Side-chain edits in a minibinder against a DUF3173 protein

The target is a DUF3173 domain-containing protein from Lactobacillales.

Target sequence: MQSSVVTKEELIRMGFRPNQAKTILHEARQIMVKNGKKYWANPRLQVAPRAIIEDVILGIPLDKGDNDDCN

Starting binder sequence: SSLRKVRRLLSNIEKLLVDVLDFADENGAPESIVEKMIDLINDAINKAADMIEKGKADEKLLAEAEESFKKAEELFEETKEAVAQ

Predicted complex (target, then binder):
């Protein structure tokens, strides 16, 4: 099963610079907050929802066709 | 390989985080408890991600990540029981 959240390290592995990765994660969390998911505002969070990053921020999948069997 | 085990653990940790946040949003868990679970989950994620980044599983680090994950799971179950009261 593909993870429903994304880490900074995953974005860096995709080629984003560290500050870009940080900004992408922050923006995705803020979208969740705007949608009424207030606990995503917690400053301790270090991840963000994959669906928001892929569908709203980037407009492309982070890892095409990935599944639970990928090693 | 041990990295497959680390990736599976990371997937489980990340799923737990989503379940915690969804539960808190739907049921209104105390913020301090949610923060404690997030701290445990962050510790586990950081350790798992480190092993993946280096391409090398460390058995001690994996055990530490699993411990933090289990603590977060236990706290989440306790929180669900408390809210159900």
């Amino acid at each position: 099963m593909q993870s429903s959240v994304v880490t900074k390290e995953e974005l860096i592995r995709m080629g984003f610079r560290p500050n870009q990765a940080k900004t992408i994660l922050h923006e995705a969390r803020q979208i969740m907050v705007k949608n009424g998911k207030k606990y995503w505002a917690n400053p301790r969070l270090q991840v963000a929802p994959r669906a928001i990053i892929e569908d709203v921020i980037l407009g492309i999948p982070l890892d095409k066709g990935d599944n639970d069997d990928c090693n | 390989s041990s990295l497959r085990k680390v990736r599976r653990l990371l997937s489980n940790i990340e799923k737990l985080l989503v379940d915690v946040l969804d539960f808190a949003d739907e049921n209104g868990a105390p913020e301090s408890i949610v923060e404690k679970m997030i701290d445990l989950i962050n510790d586990a994620i950081n350790k798992a991600a480190d092993m993946i980044e280096k391409g090398k599983a460390d058995e001690k680090l994996l055990a530490e990540a699993e411990e933090s994950f289990k603590k977060a799971e236990e706290l989440f179950e306790e929180t669900k029981e408390a809210v159900a009261q």

All structures here are computed rather than measured, so read every effect on binding as a prediction.

What happens with glutamine in place of Asp25, a residue on the binder's first helix that forms a salt bridge with target Lys37? Predicted binding is about the same, so the starting design remains the template, the best design so far and the base for each variant. Glutamine still rests against Lys37 and hydrogen bonds to the backbone of target Gly36 and Lys38, which may offset the lost charge pair.

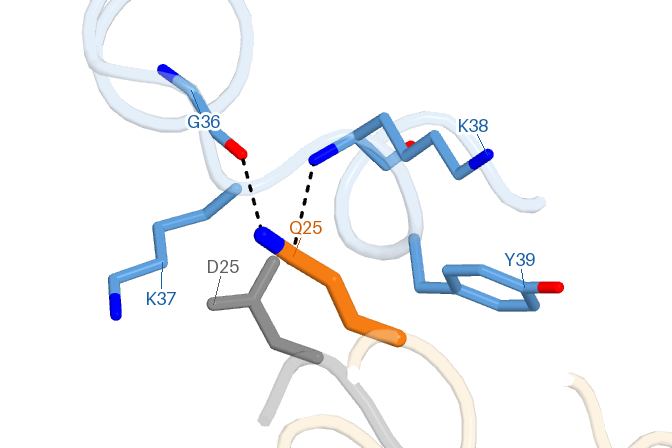
Glutamine in place of Asp25 near target Gly36, Lys37, Lys38 and Tyr39, with the old side chain gray, the new one orange and target residues blue. These views use one predicted model apiece and draw its polar contacts as dashes; the text counts only contacts that most of the models share.

What about glutamine in place of Gly55, in a binder loop that makes no lasting contact with the target? The edit is computed to be neutral and is not kept. Glutamine does not engage the target either, which probably explains the result.

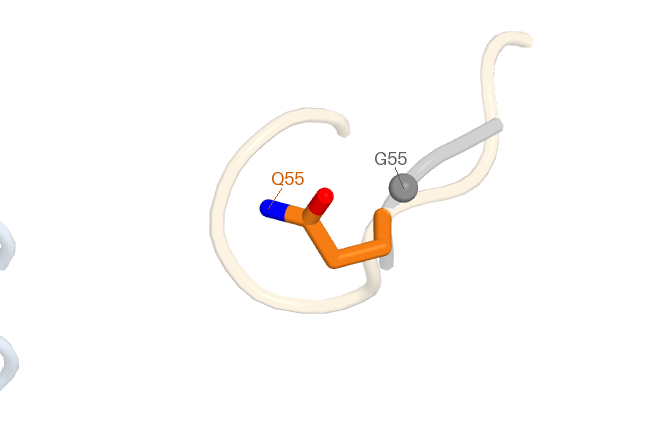
Glutamine in place of Gly55, with no target residue close enough to draw.

How does the binder fare with glutamate in place of Asp39, which lies against target Arg44 from the second helix and forms a salt bridge with it? The prediction hardly moves, and the template stays. Glutamate only grazes Arg44, suggesting that this particular salt bridge contributes little.

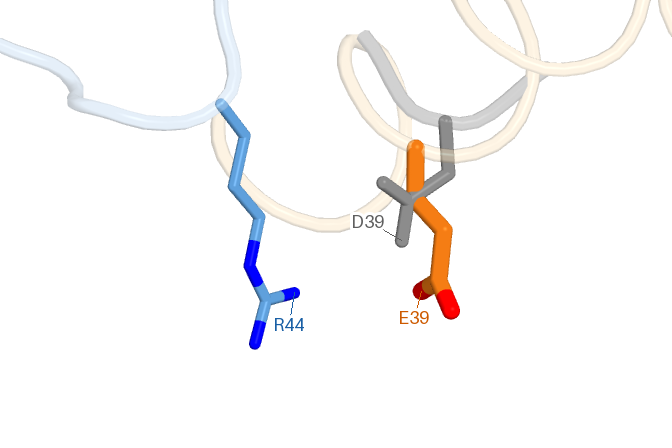
Glutamate in place of Asp39, beside target Arg44.

What does tyrosine do in place of Ala49, a second-helix residue that just brushes target Glu9? The predicted effect is negligible, and alanine stays. Tyrosine lies against target Thr7 and Glu9 and hydrogen bonds to Thr7, so added contacts alone do not guarantee a gain.

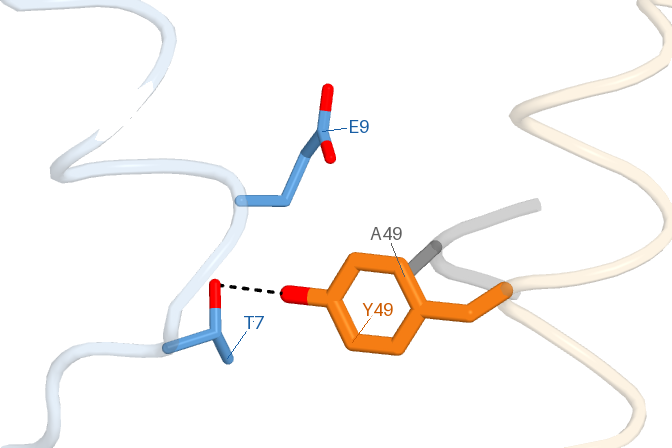
Tyrosine in place of Ala49, near target Thr7 and Glu9.

What follows from lysine in place of Val34, which sits on the second helix against target Tyr39? This is predicted to impair binding and is set aside. The variant has no reliable modeled placement on the target. A likely reason is that a long, charged side chain fits against the aromatic ring less well than compact, nonpolar valine.

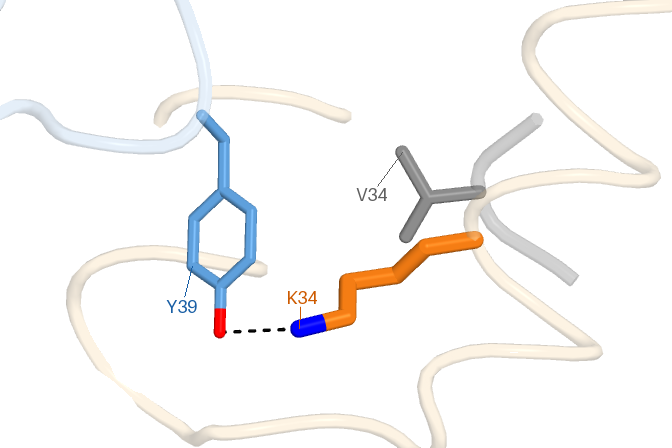
Lysine in place of Val34, with target Tyr39.

What if a variant has both tryptophan in place of Ala29 and aspartate in place of Ile38? Ala29, in a binder loop, hydrogen bonds through its backbone to target Tyr39, while Ile38, on the second helix, nestles among target Asn42, Arg44 and Leu45. The pair is computed to be strongly unfavorable, and neither edit is kept. The binding arrangement becomes uncertain. Bulk in the loop or a buried charge could be responsible, but this variant cannot separate them.

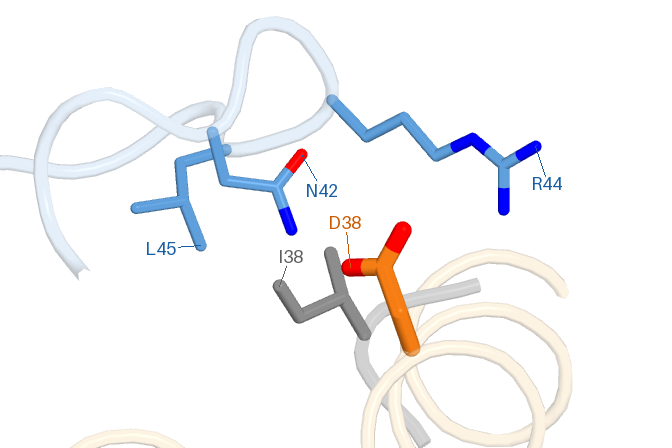
Aspartate in place of Ile38, with target Asn42, Arg44 and Leu45.

How does histidine behave in place of Leu21, which presses from the first helix onto target Trp40 and Leu45? The predicted effect is large and negative, so leucine stays. No dependable model of the complex emerges. The polar, flat ring of histidine probably suits this hydrophobic patch poorly.

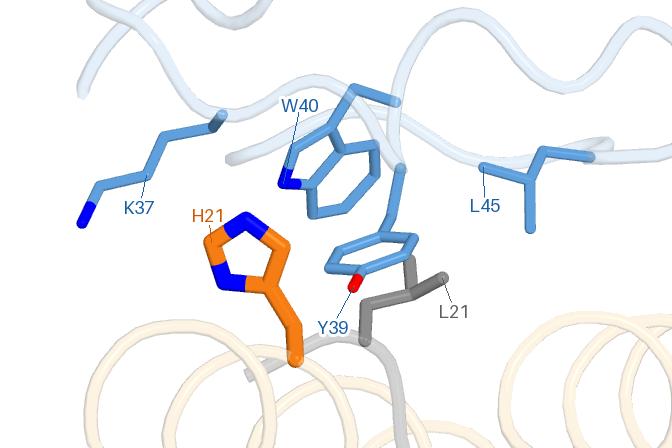
Histidine in place of Leu21, with target Lys37, Tyr39, Trp40 and Leu45.

What comes of aspartate in place of Glu35, a second-helix residue in faint contact with target Asn42 and Arg44? The edit is predicted to improve binding greatly, and this variant becomes the template. Asp35 hydrogen bonds to target Asn42 and settles against Arg44 in a salt bridge, while binder Leu21 gains contact with target Tyr39. The charge is unchanged, so the likely advantage is geometric: a side chain one carbon shorter holds its carboxylate where both partners can reach it.

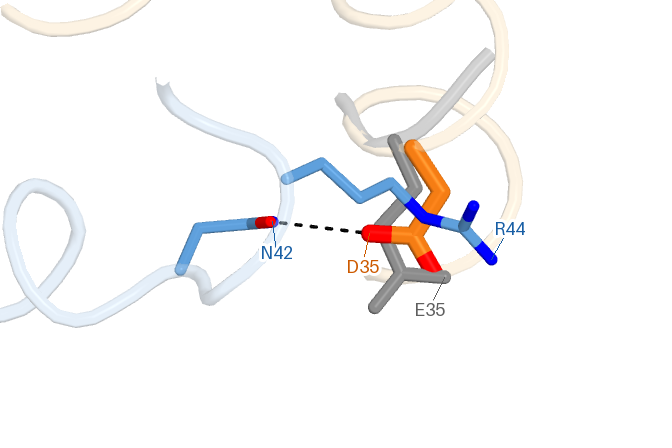
Aspartate in place of Glu35, beside target Asn42 and Arg44.

What is the effect of arginine in place of Ala29, the loop residue whose backbone bonds to target Tyr39? It is computed to be unfavorable, leaving the template as it is. The backbone bond survives, while binder Asp25 trades its salt bridge with target Lys37 for a hydrogen bond to the backbone of target Lys38. These contacts do not clearly explain the result, though the loop may prefer a small residue.

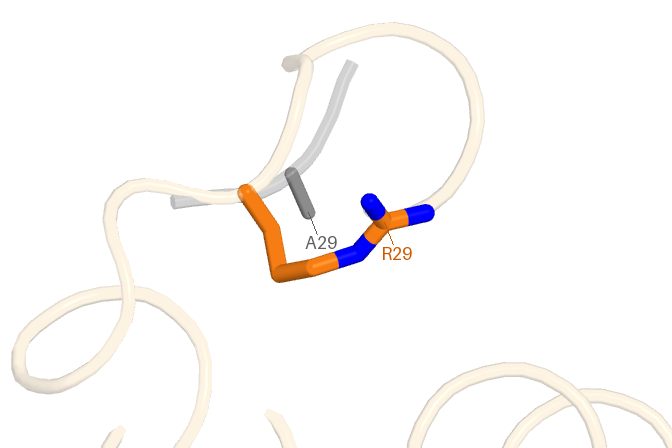
Arginine in place of Ala29, with no target residue near enough to show.

With Asp35 in the template, what happens with glutamine in place of Asp25, the salt-bridge partner of target Lys37? The predicted effect is positive, and Gln25 is carried forward. It again touches Lys37 and bonds to the backbone of target Gly36 and Lys38, while binder Leu21 and Asp39 ease away from target Tyr39 and Arg44, respectively. An amide can both donate and accept hydrogen bonds, which suits exposed backbone. The same bonds bring no gain in the starting design, so the benefit seems to depend on Asp35, for reasons the contacts leave unclear.

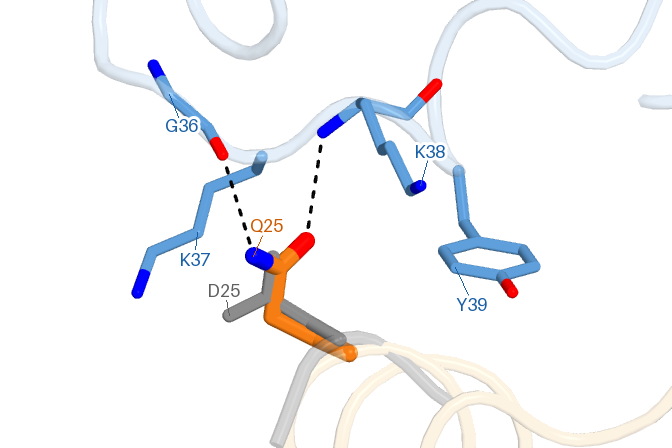
Glutamine in place of Asp25, alongside target Gly36, Lys37, Lys38 and Tyr39.

How about valine in place of Ala24, which meets target Tyr39 from the first helix? This is predicted to impair binding severely and is dropped. Valine still touches Tyr39, but that tyrosine loses both its hydrogen bond to the binder's Ala29 backbone and its contact with binder Val34. The larger, branched side chain probably nudges the ring out of its seat.

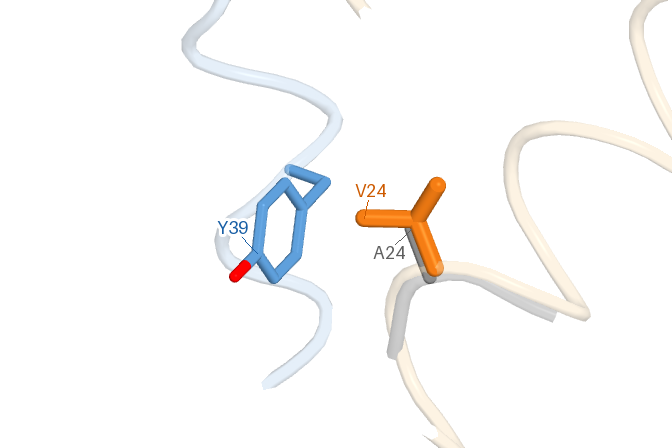
Valine in place of Ala24, next to target Tyr39.

What does glutamine do in place of Val18, a first-helix residue that skims target Ser4 and Val5? The edit is computed to be highly unfavorable, and valine stays. Gln18 hydrogen bonds to Ser4 and binder Glu53 reaches target Arg13, but binder Gln25 and Ala49 lose their packing against target Lys37 and Glu9, respectively. Such scattered changes suggest that the longer, polar side chain shifts how the whole binder sits.

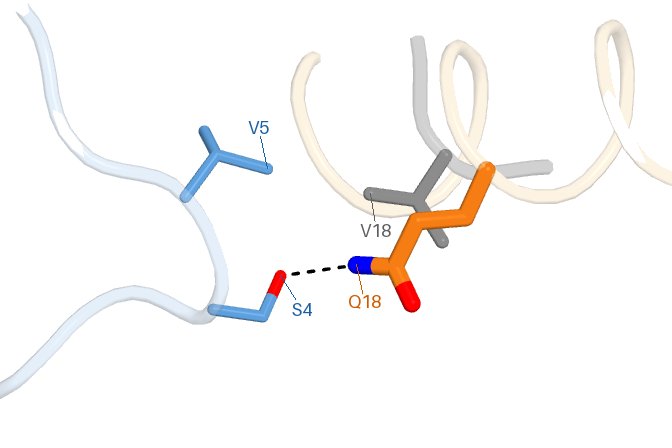
Glutamine in place of Val18, near target Ser4 and Val5.

Does anything change with serine in place of Asp50, a second-helix residue with no persistent target contact? Computed binding stays about level, and the template is unchanged. Serine also finds no partner, so the position probably matters little, although binder Asp39 regains its packing against target Arg44.

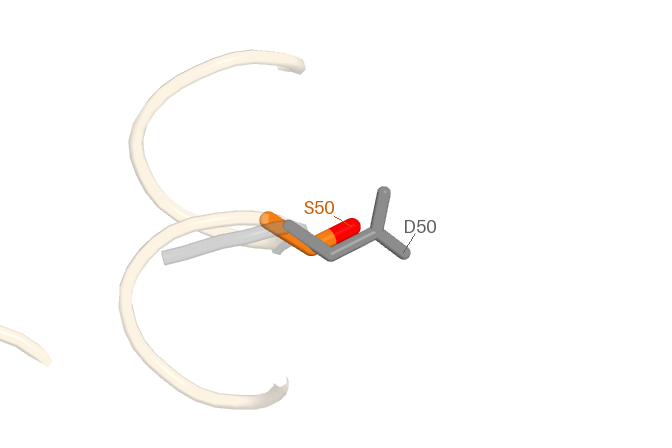
Serine in place of Asp50, with no target residue within drawing range.

And histidine in place of Arg4, which lightly touches target Asn71 from the first helix? The predicted effect is neutral, so arginine remains. Histidine loses that touch, which was presumably too marginal to count.

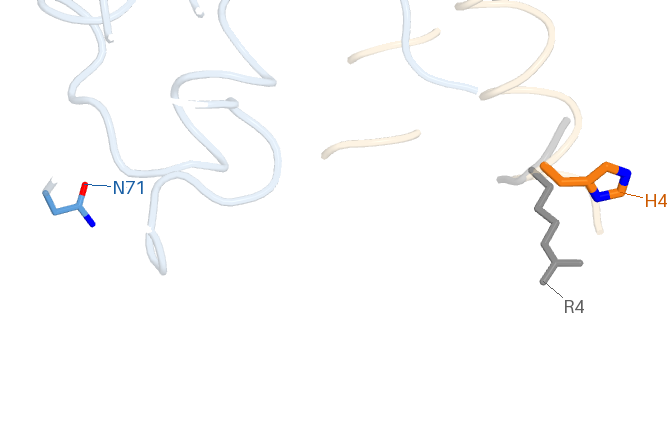
Histidine in place of Arg4, with target Asn71.

What results from isoleucine in place of Ala49, which in this template rests against target Glu9? The edit is computed to be favorable and joins the template. Ile49 covers target Thr7 as well as Glu9, and binder Glu53 comes against Glu9, although binder Asn46 loses its hydrogen bond to target Gln46. Isoleucine plausibly fits the nonpolar parts of Thr7 and Glu9. Tyrosine reaches both without benefit in the starting design, so either side-chain shape or the changed template may matter.

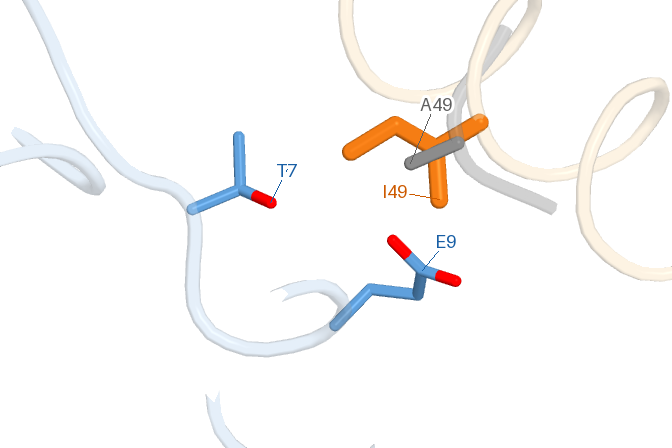
Isoleucine in place of Ala49, near target Thr7 and Glu9.

What does aspartate in place of Ile38 do alone, at the position that contacts target Asn42, Arg44 and Leu45? The predicted effect is strongly negative, and isoleucine is retained. The binder again has no trustworthy placement, probably because a short, charged group removes nonpolar packing and is costly to bury. This edit could account for the result of its earlier pairing with Trp29, whose own effect remains unknown.

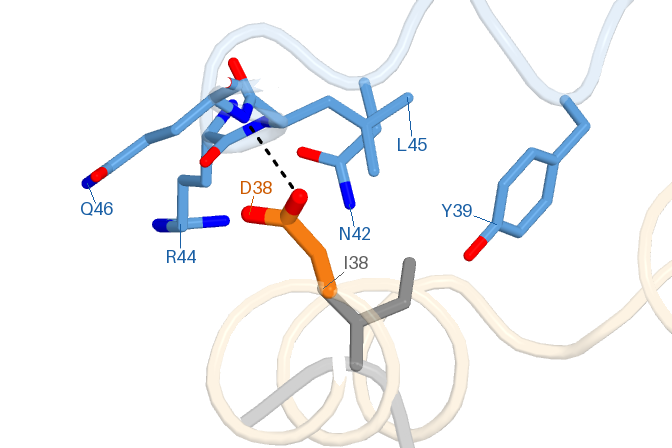
Aspartate in place of Ile38, with target Tyr39, Asn42, Arg44, Leu45 and Gln46.

How does a variant fare with leucine in place of Glu14 and leucine in place of Ile45? Glu14, on the first helix, hydrogen bonds to target Ser3 and leans on target Val5, while Ile45, on the second, scarcely reaches target Val47. Together the edits are predicted to improve binding, and both are kept. Leu14 lies across target Ser3, Val5 and Thr7, whereas Leu45 only brushes target Thr7, Gln46 and Val47. Binder Leu17 and Val18 gain packing against target Val47 and Val5, respectively, and the charge of binder Glu53 no longer sits close to that of target Glu9. A more continuous hydrophobic surface may explain the gain, but neither edit can be credited alone.

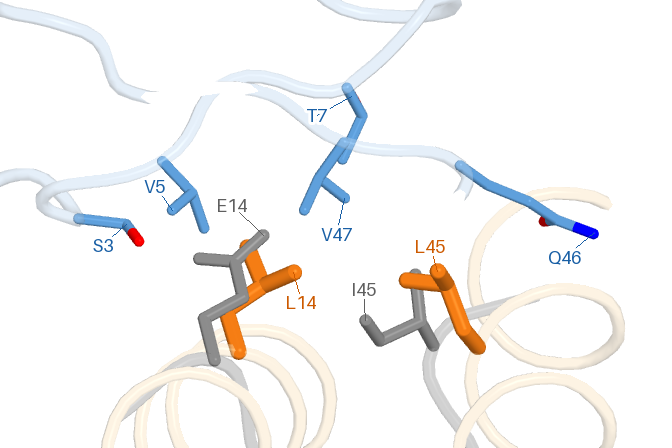
Leucines in place of Glu14 and Ile45, with target Ser3, Val5, Thr7, Gln46 and Val47.

This variant, carrying Leu14, Gln25, Asp35, Leu45 and Ile49, is the best overall. Its interface is modeled with confidence, and it is predicted to bind far better than the starting design.

Final binder sequence: SSLRKVRRLLSNILKLLVDVLDFAQENGAPESIVDKMIDLINDALNKAIDMIEKGKADEKLLAEAEESFKKAEELFEETKEAVAQ

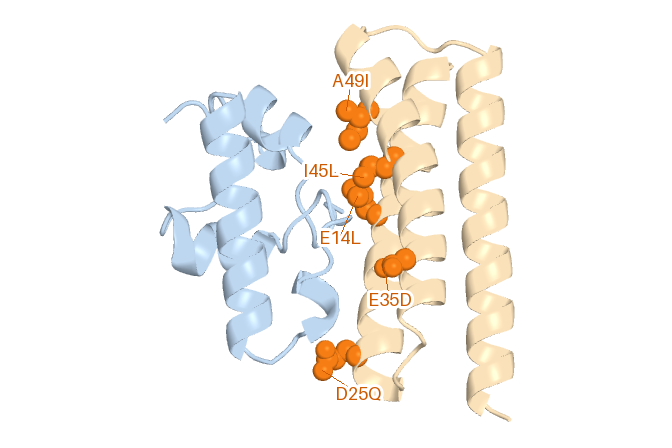
The final complex, with the target pale blue, the binder pale orange and side chains that differ from the start as orange spheres.

Against this target, the predictions favor a nonpolar center: binder Leu21 on target Trp40 and Leu45, binder Ile38 among target Asn42, Arg44 and Leu45, and binder Val34 on target Tyr39, with small alanines at binder positions 24 and 29 seating that tyrosine. Around it they favor well-placed polar groups, namely a short aspartate at binder position 35 for target Asn42 and Arg44 and, in its company, glutamine at 25 for the backbone of target Gly36 and Lys38. Toward target Val5, Thr7 and Val47, they favor aliphatic side chains such as binder Leu14, Leu17, Val18 and Ile49. They argue against polar or charged replacements at binder positions 18, 21, 34 and 38 and against added bulk at 24 and 29, and they are indifferent to the edits tried at 4, 39, 50 and 55.